# Minibinder design against a Eubacteriales HAD family phosphatase

The surface the binder covers on this HAD family phosphatase from Eubacteriales is a patch of helices and loops, where nonpolar side chains lie among charged ones. The binder is a helical protein of 91 residues.

Target sequence: MKGAIFDMDGTLLDSMQVWVHVGEQYLRNRGIEPEEGLGDVLFPMSMRDGAVYVKERYGLPDSPDTIVTDMDAIVFAAYRDEVLPKPGVAVYLESLKKRGIPMAVATATNRPMVEAALARTGLAGYFKQIFTCTEIGAGKERPDIYLAAAKALGTHPADTWVFEDALYAIKTAKAAGFYTVGLYDETSRNDQEAIAGLADCYVREIQSVPTQDCT

Starting binder: SALEKLEEVIEEAEDPDISDEELYEKLKEASEELLKELEEDENVEESDIKFVKKQINYYFKFLKKRIGNPNFRRYIRKIAKSFKDFYKVFR

Modelled complex:
Amino acid sequence: MKGAIFDMDGTLLDSMQVWVHVGEQYLRNRGIEPEEGLGDVLFPMSMRDGAVYVKERYGLPDSPDTIVTDMDAIVFAAYRDEVLPKPGVAVYLESLKKRGIPMAVATATNRPMVEAALARTGLAGYFKQIFTCTEIGAGKERPDIYLAAAKALGTHPADTWVFEDALYAIKTAKAAGFYTVGLYDETSRNDQEAIAGLADCYVREIQSVPTQDCT
Amino acid sequence: SALEKLEEVIEEAEDPDISDEELYEKLKEASEELLKELEEDENVEESDIKFVKKQINYYFKFLKKRIGNPNFRRYIRKIAKSFKDFYKVFR
């Protein structure tokens, strides 16, 4: 390992449940008790499609754009004030820093939320640079963000480790020649077998990653 | 031991008869024992002790502002588990 690239949500931060439950939290903020399981219905939807669904399902007077704005504010506040690092993350990043391993973030989350969360959790100082899919102009179905991060670290893909929780992102990083470490997140629990078969290493907690290699 | 105190805090976080203030103080006591055990261990580097002190300081600032928060006990459990990781990794 000569460089490390970290996904943020579900990898560095215990933040995926914020996205699962934002529609339910929106309803509770308005004094409406959400139906059981609503989060599982909404989670695969885009924010806007979820807003339309909630508007129609609950007879809300607000426009979908207003609902999206209010849900975005809920998510931002959770990143700013509540989200904690996943187990073992701070210890692991400190160990890589001691080894002189340069590190970067590659995230689908927008820069204001990323910066608020990393500043509050004290993790921001570990990373040479933060890359967002919006600023790169490509999602993680393309290798662009990982290649840009490796270039900024001054490392080749073959010597650079990518830490991710999502199967599709692991596929992209592996196809681009990176060493891939899959990290368990509850929101990807149904992909465990596929991730374990594809990633170079798959662990429940990041501190379980061997310092030399994975099985 | 610090590990036993941390396990006790995790269990007590689910006991409604123990207040948020009591959980906060018990976790603080456990963190002090953790630091003492790390400081007494000749195999633990000073830089690791400094890192753990910094993390403990961050977490208690976070918790103090959130006493009475509906999520406080969930935070206590997660943070106690993080302190157990310090024990496991550095000792």
């Amino acid at each position: 390992m000569k460089g490390a690239i970290f996904d943020m949500d579900g990898t560095l931060l215990d933040s995926m449940q914020v996205w699962v439950h934002v529609g339910e939290q929106y309803l509770r903020n308005r004094g409406i008790e959400p139906e059981e399981g609503l989060g599982d219905v909404l989670f695969p939807m885009s924010m806007r499609d979820g807003a339309v669904y909630v508007k129609e399902r609950y007879g809300l007077p607000d426009s979908p754009d207003t609902i999206v704005t209010d849900m975005d504010a809920i998510v931002f506040a959770a990143y700013r004030d509540e989200v904690l690092p996943k187990p073992g993350v701070a210890v692991y990043l400190e160990s890589l820093k001691k080894r002189g391993i340069p590190m970067a973030v590659a995230t689908a989350t927008n820069r204001p939320m990323v910066e608020a969360a990393l500043a509050r959790t004290g993790l921001a100082g570990y990373f040479k640079q933060i890359f967002t899919c919006t600023e790169i102009g490509a999602g993680k179905e393309r290798p662009d963000i990982y290649l840009a991060a490796a270039k900024a670290l001054g490392t080749h893909p073959a010597d650079t480790w990518v830490f991710e929780d999502a199967l599709y992102a692991i596929k992209t990083a592996k196809a681009a020649g990176f060493y891939t470490v899959g990290l368990y997140d509850e929101t990807s629990r149904n992909d465990q077998e596929a991730i374990a078969g594809l990633a170079d290493c798959y662990v429940r907690e990041i501190q379980s990653v061997p310092t030399q290699d994975c099985t | 031991s610090a590990l036993e105190k941390l396990e006790e805090v995790i269990e007590e976080a689910e006991d409604p008869d123990i207040s948020d203030e009591e959980l906060y103080e018990k976790l603080k006591e456990a963190s002090e024992e953790l630091l003492k055990e790390l400081e007494e261990d000749e195999n633990v580097e000073e830089s690791d002790i400094k890192f753990v002190k910094k993390q403990i300081n961050y977490y208690f600032k976070f918790l103090k502002k959130r006493i009475g928060n509906p999520n406080f006990r969930r935070y206590i459990r997660k943070i106690a588990k993080s302190f157990k990781d310090f024990y496991k990794v550095f000792r």

At the start, binder helices 3 and 4 lie across the patch. Binder F51, F86, V89 and F90 gather around target V91, while binder F62, K78 and I79 meet target L84. Binder Y58 rests on target R120 and T121, and salt bridges reach target D14 and K98.

Every structure and every effect on binding described here comes from a computational prediction, not from measurement. All mutations are in the binder, and each variant is built on and compared with the working design, the best one up to that point.

## 1. L27I+R66H

L27I+R66H is predicted to be strongly advantageous and becomes the working design. On helix 3, H66 keeps the hydrogen bond that arginine made to the backbone of target D81. Position 27, on helix 2, has no steady target contact with either side chain. Binder Y58 gains packing on target G122 but loses a hydrogen bond to target R120, and binder S47 loses one to target K98. These small shifts do not explain so large a gain.

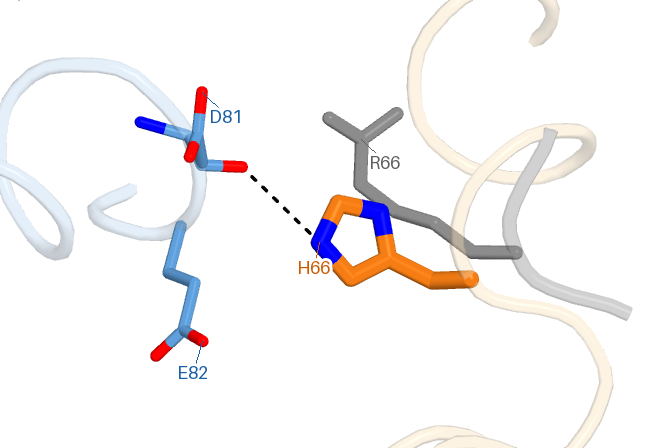
R66H beside target D81 and E82, with the old side chain in gray, the new one in orange and target residues in blue. Here and below, any dashes link polar atoms that lie close in one sampled model; only those that persist from model to model count as bonds in the text.

## 2. K5L+D48V+Y58F+F86I

The calculation disfavors K5L+D48V+Y58F+F86I, so it is dropped. Valine at 48 on helix 3 cannot make the aspartate's salt bridge to target K98. F58 keeps target R120 and T121 and trades G122 for L84 and P85, while I86 on helix 4 only grazes target V91. Position 5 stays off the interface. The lost charge pair is a plausible cause.

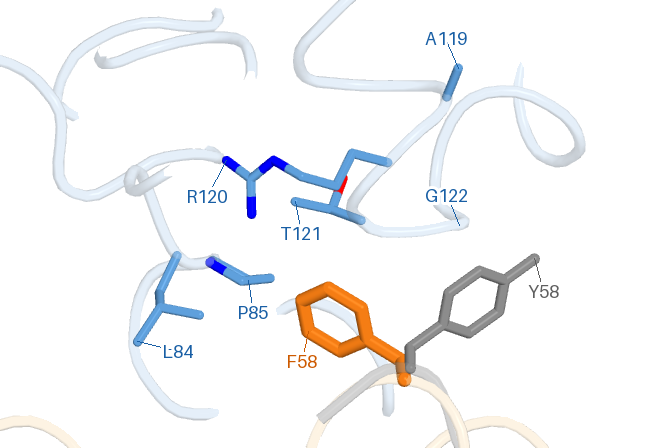
Y58F among target L84, P85, R120, T121 and G122.

## 3. Y75L+K78T

Y75L+K78T is predicted to be severely damaging, and no reliable binding pose emerges. Both positions are on helix 4. In the working design, Y75 lightly brushes target E82 and L84, and K78 forms a salt bridge with target D14. Short, neutral threonine cannot replace that bridge, though losing the ring at 75 may also matter.

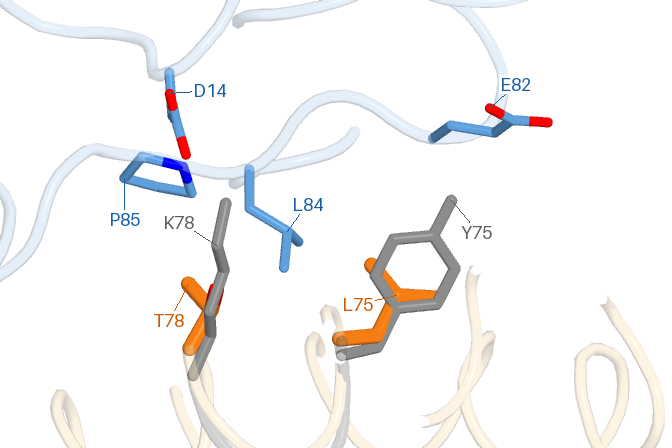
K78T and Y75L with target D14, E82, L84 and P85.

## 4. F51Y+Q55N

F51Y+Q55N is strongly disfavored by the calculation, which cannot place the binder with confidence. On helix 3, F51 normally packs against target A90, V91 and E94, with binder Q55 also on A90. Adding a hydroxyl to the ring while shortening its neighbor may spoil this largely nonpolar fit.

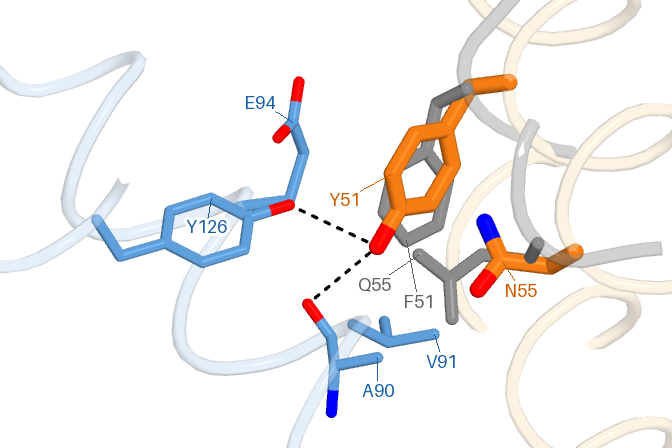
F51Y and Q55N near target A90, V91, E94 and Y126.

## 5. Y58A+F62K

The prediction for Y58A+F62K is severely damaging, with no dependable pose. Two rings disappear from helix 3: Y58, which covers target R120, T121 and G122, and F62, which covers target E82 and L84. Alanine is probably too small to fill the space, and lysine is a poor partner for leucine.

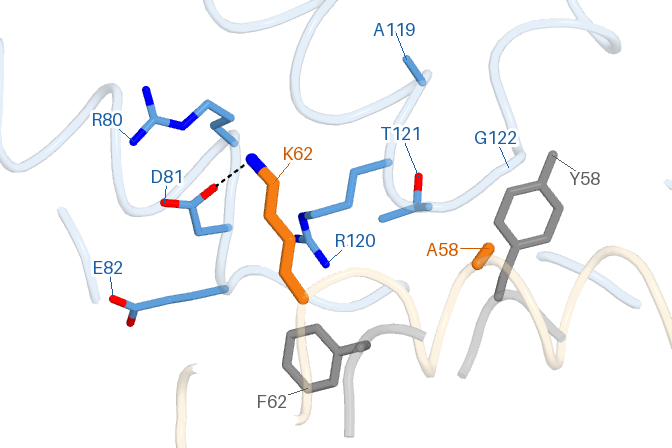
Y58A and F62K with target D81, E82, R120, T121 and G122.

## 6. F51R+F62P

F51R+F62P is disfavored by the calculation. The binder shifts: R51 leaves target A90, V91 and E94 and only skims G122 and Y126, while P62 sits on target D81 instead of E82 and L84. Binder Q55 and Y59 find new packing on target T121 and R120, respectively, but the salt bridge from binder D48 to target K98 breaks. Proline may also distort helix 3.

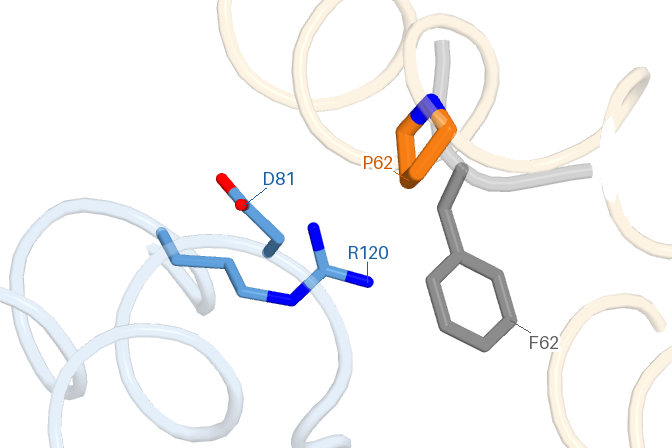
F62P near target D81 and R120, with the old binder laid onto the new pose.

## 7. D48Y+F86Y

D48Y+F86Y is predicted to be highly damaging. Y48 gives up the salt bridge to target K98 for a faint touch on V91. Y86 still packs on target V91 as phenylalanine did, but brings a polar hydroxyl to a nonpolar spot. As in variant 2, a setback accompanies the removal of D48.

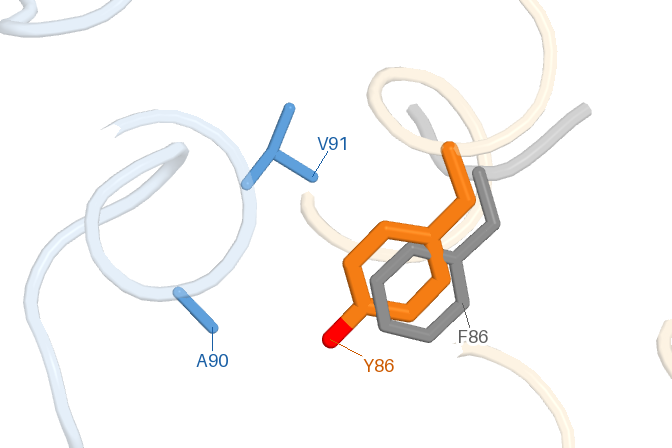
F86Y beside target A90 and V91.

## 8. Y58F+F86I

Y58F+F86I is predicted to be tolerated, with no real change, and is not carried forward. F58 again packs on target L84, P85, R120 and T121, and I86 again loosens the contact with target V91. Since this is variant 2 without K5L and D48V, the earlier loss points to those mutations, most likely D48V, as position 5 does not touch the target.

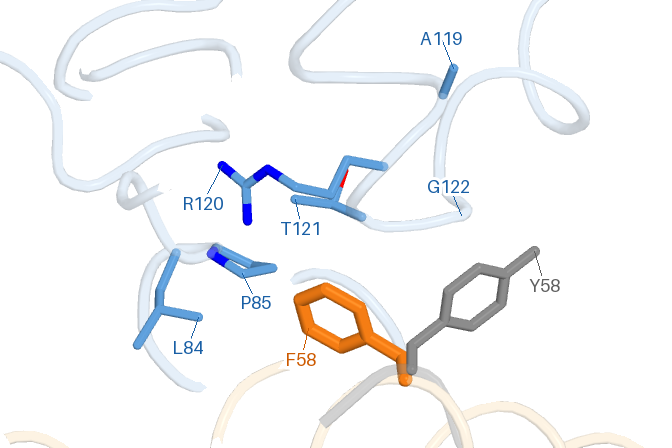
Y58F with target L84, P85, R120, T121 and G122.

## 9. F51Y+K78Y

The calculation strongly disfavors F51Y+K78Y. Y51 hydrogen-bonds to the backbone of target A90 and stays on E94, but no longer packs on A90 or V91. Y78 replaces the salt bridge to target D14 with a hydrogen bond and packs on D14 and P87. Binder R74 now pairs with target D14, and binder Y75 bonds to target E82. The added polar contacts apparently do not make up for what F51 and K78 supplied.

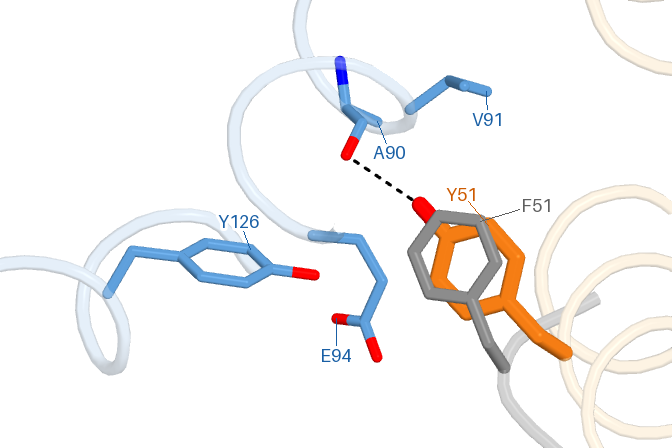
F51Y among target A90, V91, E94 and Y126.

## 10. S47E+D85L

S47E+D85L is predicted to be tolerated, and the working design stays as it is. On helix 4, L85 packs on target Q207, which the aspartate hardly reached. On helix 3, E47 swaps a marginal contact with target K98 for a place near the like-charged target E94. The effects may cancel, or both may be small.

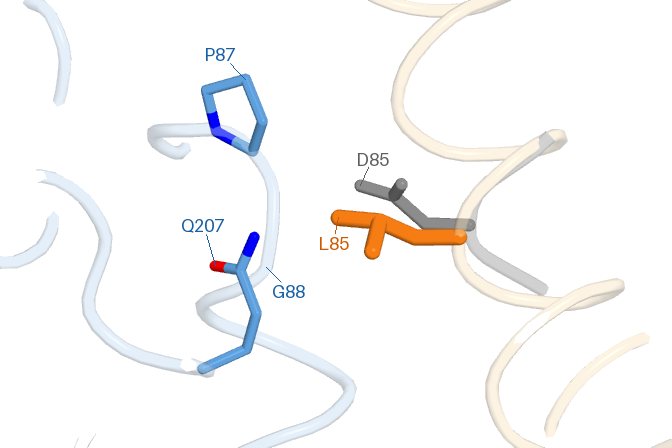
D85L near target P87, G88 and Q207.

## 11. E45R+F62Y

E45R+F62Y is predicted to be severely damaging and leaves the pose undetermined. E45, in a binder loop, has only slight contact with target K98, but arginine there could be repelled by the lysine. Tyrosine at 62 adds a hydroxyl to the ring that packs on target E82 and L84. Either could be responsible.

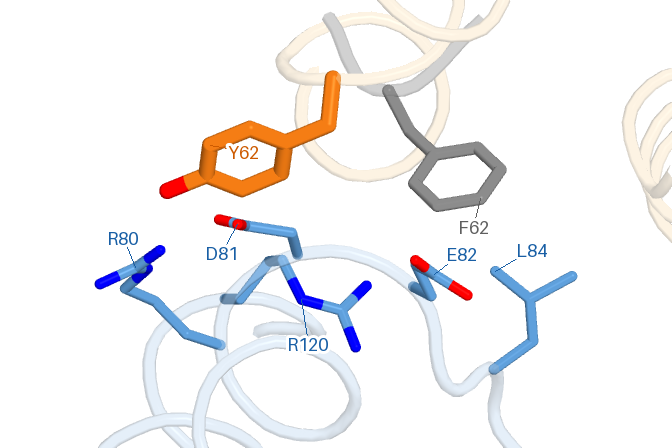
F62Y with target D81, E82, L84 and R120.

## 12. Y58A+F62A+Y75K+V89R

Y58A+F62A+Y75K+V89R is heavily disfavored by the calculation, and no credible complex forms. The mutations strip the rings that face target E82, L84 and the R120 to G122 stretch. They also put a charge in place of the helix 4 valine on target V91. The combined loss of nonpolar surface is the likely cause.

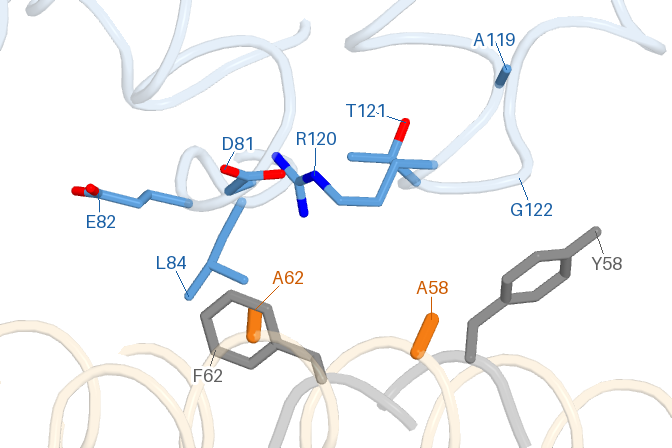
F62A and Y58A with target E82, L84, R120, T121 and G122.

## 13. S47W+Y75H

For S47W+Y75H, the predicted effect is highly damaging. W47 has no steady target contact, where serine just reached target K98. H75 hydrogen-bonds to target E82 and packs on L84, engaging both more than tyrosine did. The contacts do not account for this result.

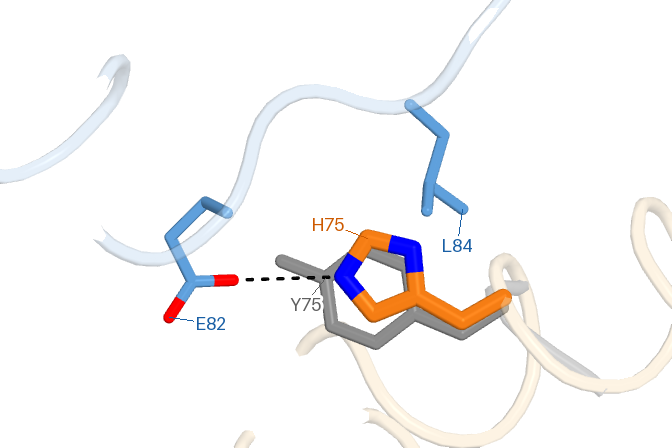
Y75H beside target E82 and L84.

## 14. F51Q+F62Y

The calculation strongly disfavors F51Q+F62Y and finds no trustworthy pose. Polar glutamine replaces the ring on target A90, V91 and E94, while the ring on target E82 and L84 gains a hydroxyl. Both nonpolar contacts are altered at once, so their shares cannot be separated.

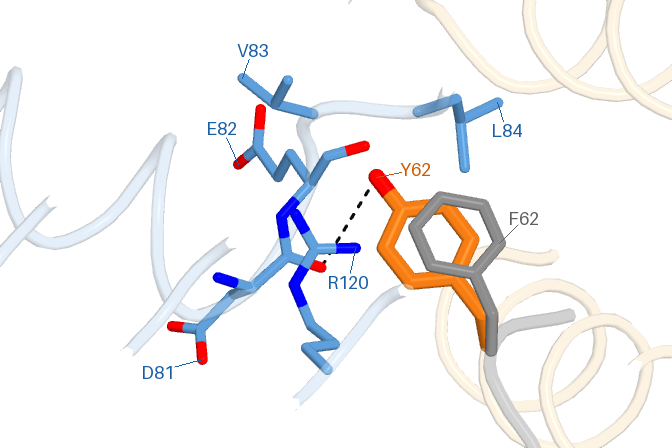
F62Y near target D81, E82, V83, L84 and R120.

## 15. P70K+K81R

P70K+K81R is predicted to be advantageous and is adopted into the working design. K70, in the loop between helices 3 and 4, just reaches target Q25, whereas proline had no steady contact. Position 81 on helix 4 makes no lasting target contact as lysine or arginine. A more flexible loop might help, but the contacts say little about the gain.

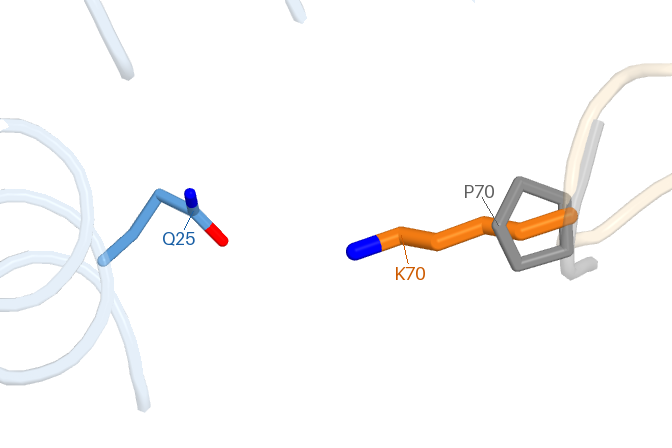
P70K next to target Q25.

## 16. Y58D+F62Y

Y58D+F62Y is predicted to be severely damaging, with no convincing pose. A short, charged aspartate replaces the ring on target T121 and G122, and tyrosine again replaces F62 over target E82 and L84. Each variant with F62Y has lost its pose, which casts suspicion on the hydroxyl, although it always comes with another mutation.

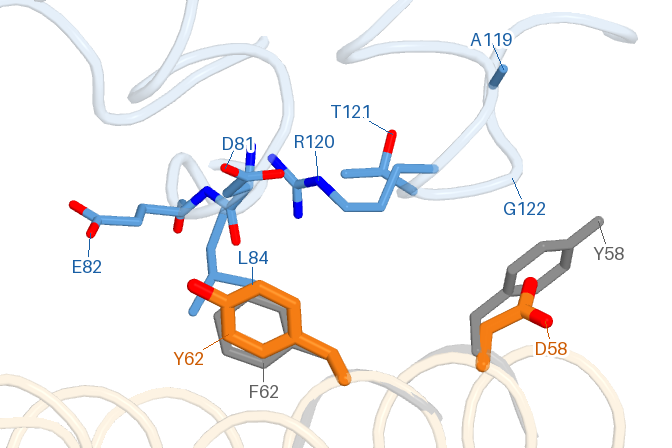
F62Y and Y58D with target E82, L84, T121 and G122, the variant laid onto the earlier design's pose.

## 17. I49V+D85A

I49V+D85A is predicted to be tolerated, bringing no clear gain, and is not kept. Position 49 on helix 3 does not engage the target before or after. A85 removes a negative charge near target E205 and packs on target Q207, and binder R74 gains a salt bridge to target D14. As with leucine, a nonpolar residue at 85 appears acceptable.

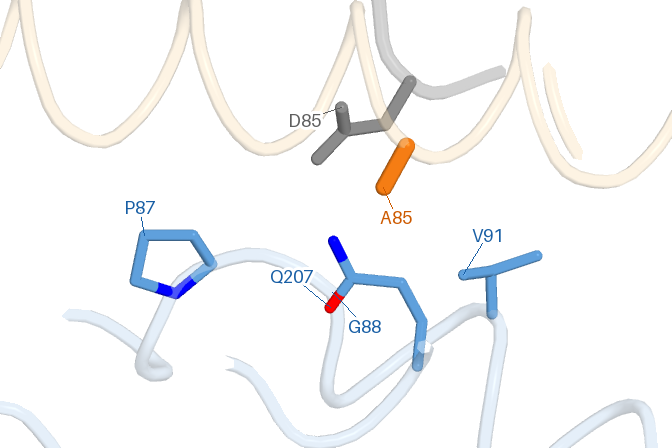
D85A near target P87, G88, V91 and Q207.

## 18. Y58F+N69H+D85A+F86I

Y58F+N69H+D85A+F86I is favored by the calculation and becomes the working design. In the loop, H69 hydrogen-bonds to target E82, which asparagine scarcely touched. F58 packs on target L84 and T121 instead of T121 and G122. A85 trades the repulsion from target E205 for packing on Q207, and I86 holds on to target V91.

Binder K78 and R81 now pack on target P87, while binder H66 loses its bond to target D81. N69H is a tempting explanation, since the other mutations appeared in neutral variants, but it is never tested alone and the combination may matter.

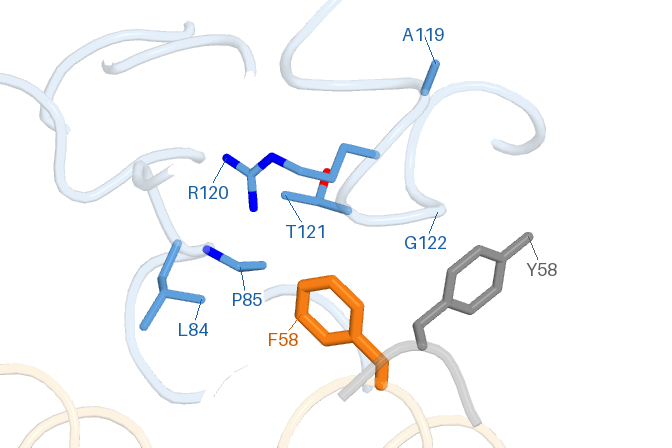
Y58F among target L84, P85, R120, T121 and G122.

## The final design

Variant 18 is the best overall, with a confidently modelled interface and a large predicted advantage over the start. It carries L27I+Y58F+R66H+N69H+P70K+K81R+D85A+F86I.

Final binder: SALEKLEEVIEEAEDPDISDEELYEKIKEASEELLKELEEDENVEESDIKFVKKQINFYFKFLKKHIGHKNFRRYIRKIARSFKAIYKVFR

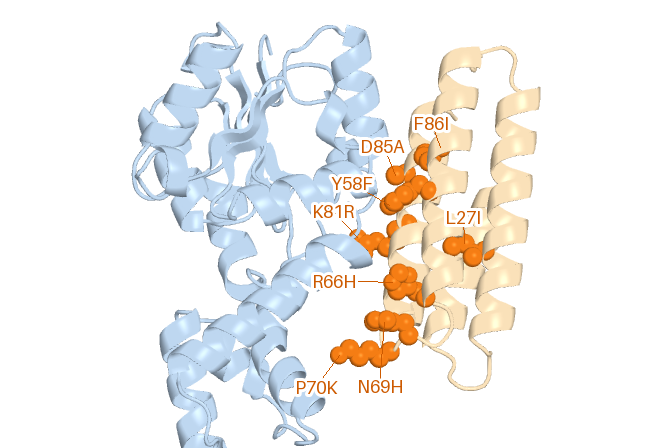
The whole final complex, with the target in pale blue, the binder in pale orange and the side chains that differ from the start as orange spheres.

## What this target wants from a binder

The predictions favor nonpolar cover over two spots. Target V91 is surrounded by binder F51, I86, V89 and F90, and target L84 by binder F58, Y59, F62, Y75 and I79. Phenylalanine is preferred at 51 and 62, and tyrosine at 75. Position 58 accepts phenylalanine or tyrosine, and 86 phenylalanine or isoleucine.

Around this core, the predictions favor complementary polar groups: binder D48 for target K98, binder R74 and K78 for target D14, and binder R81 for target E205. In the loop, H69 and K70 hydrogen-bond to target E82 and Q25, although K70 also lies near the like-charged target R28. Position 85 can be nonpolar against target Q207.

Mutations arrived in groups, so the cautions are inferences. The calculations argue against removing the charges at 48 and 78, putting small or charged residues at 58, and replacing F51 or F62, even with tyrosine. Extra hydrogen bonds are no assurance of better predicted binding.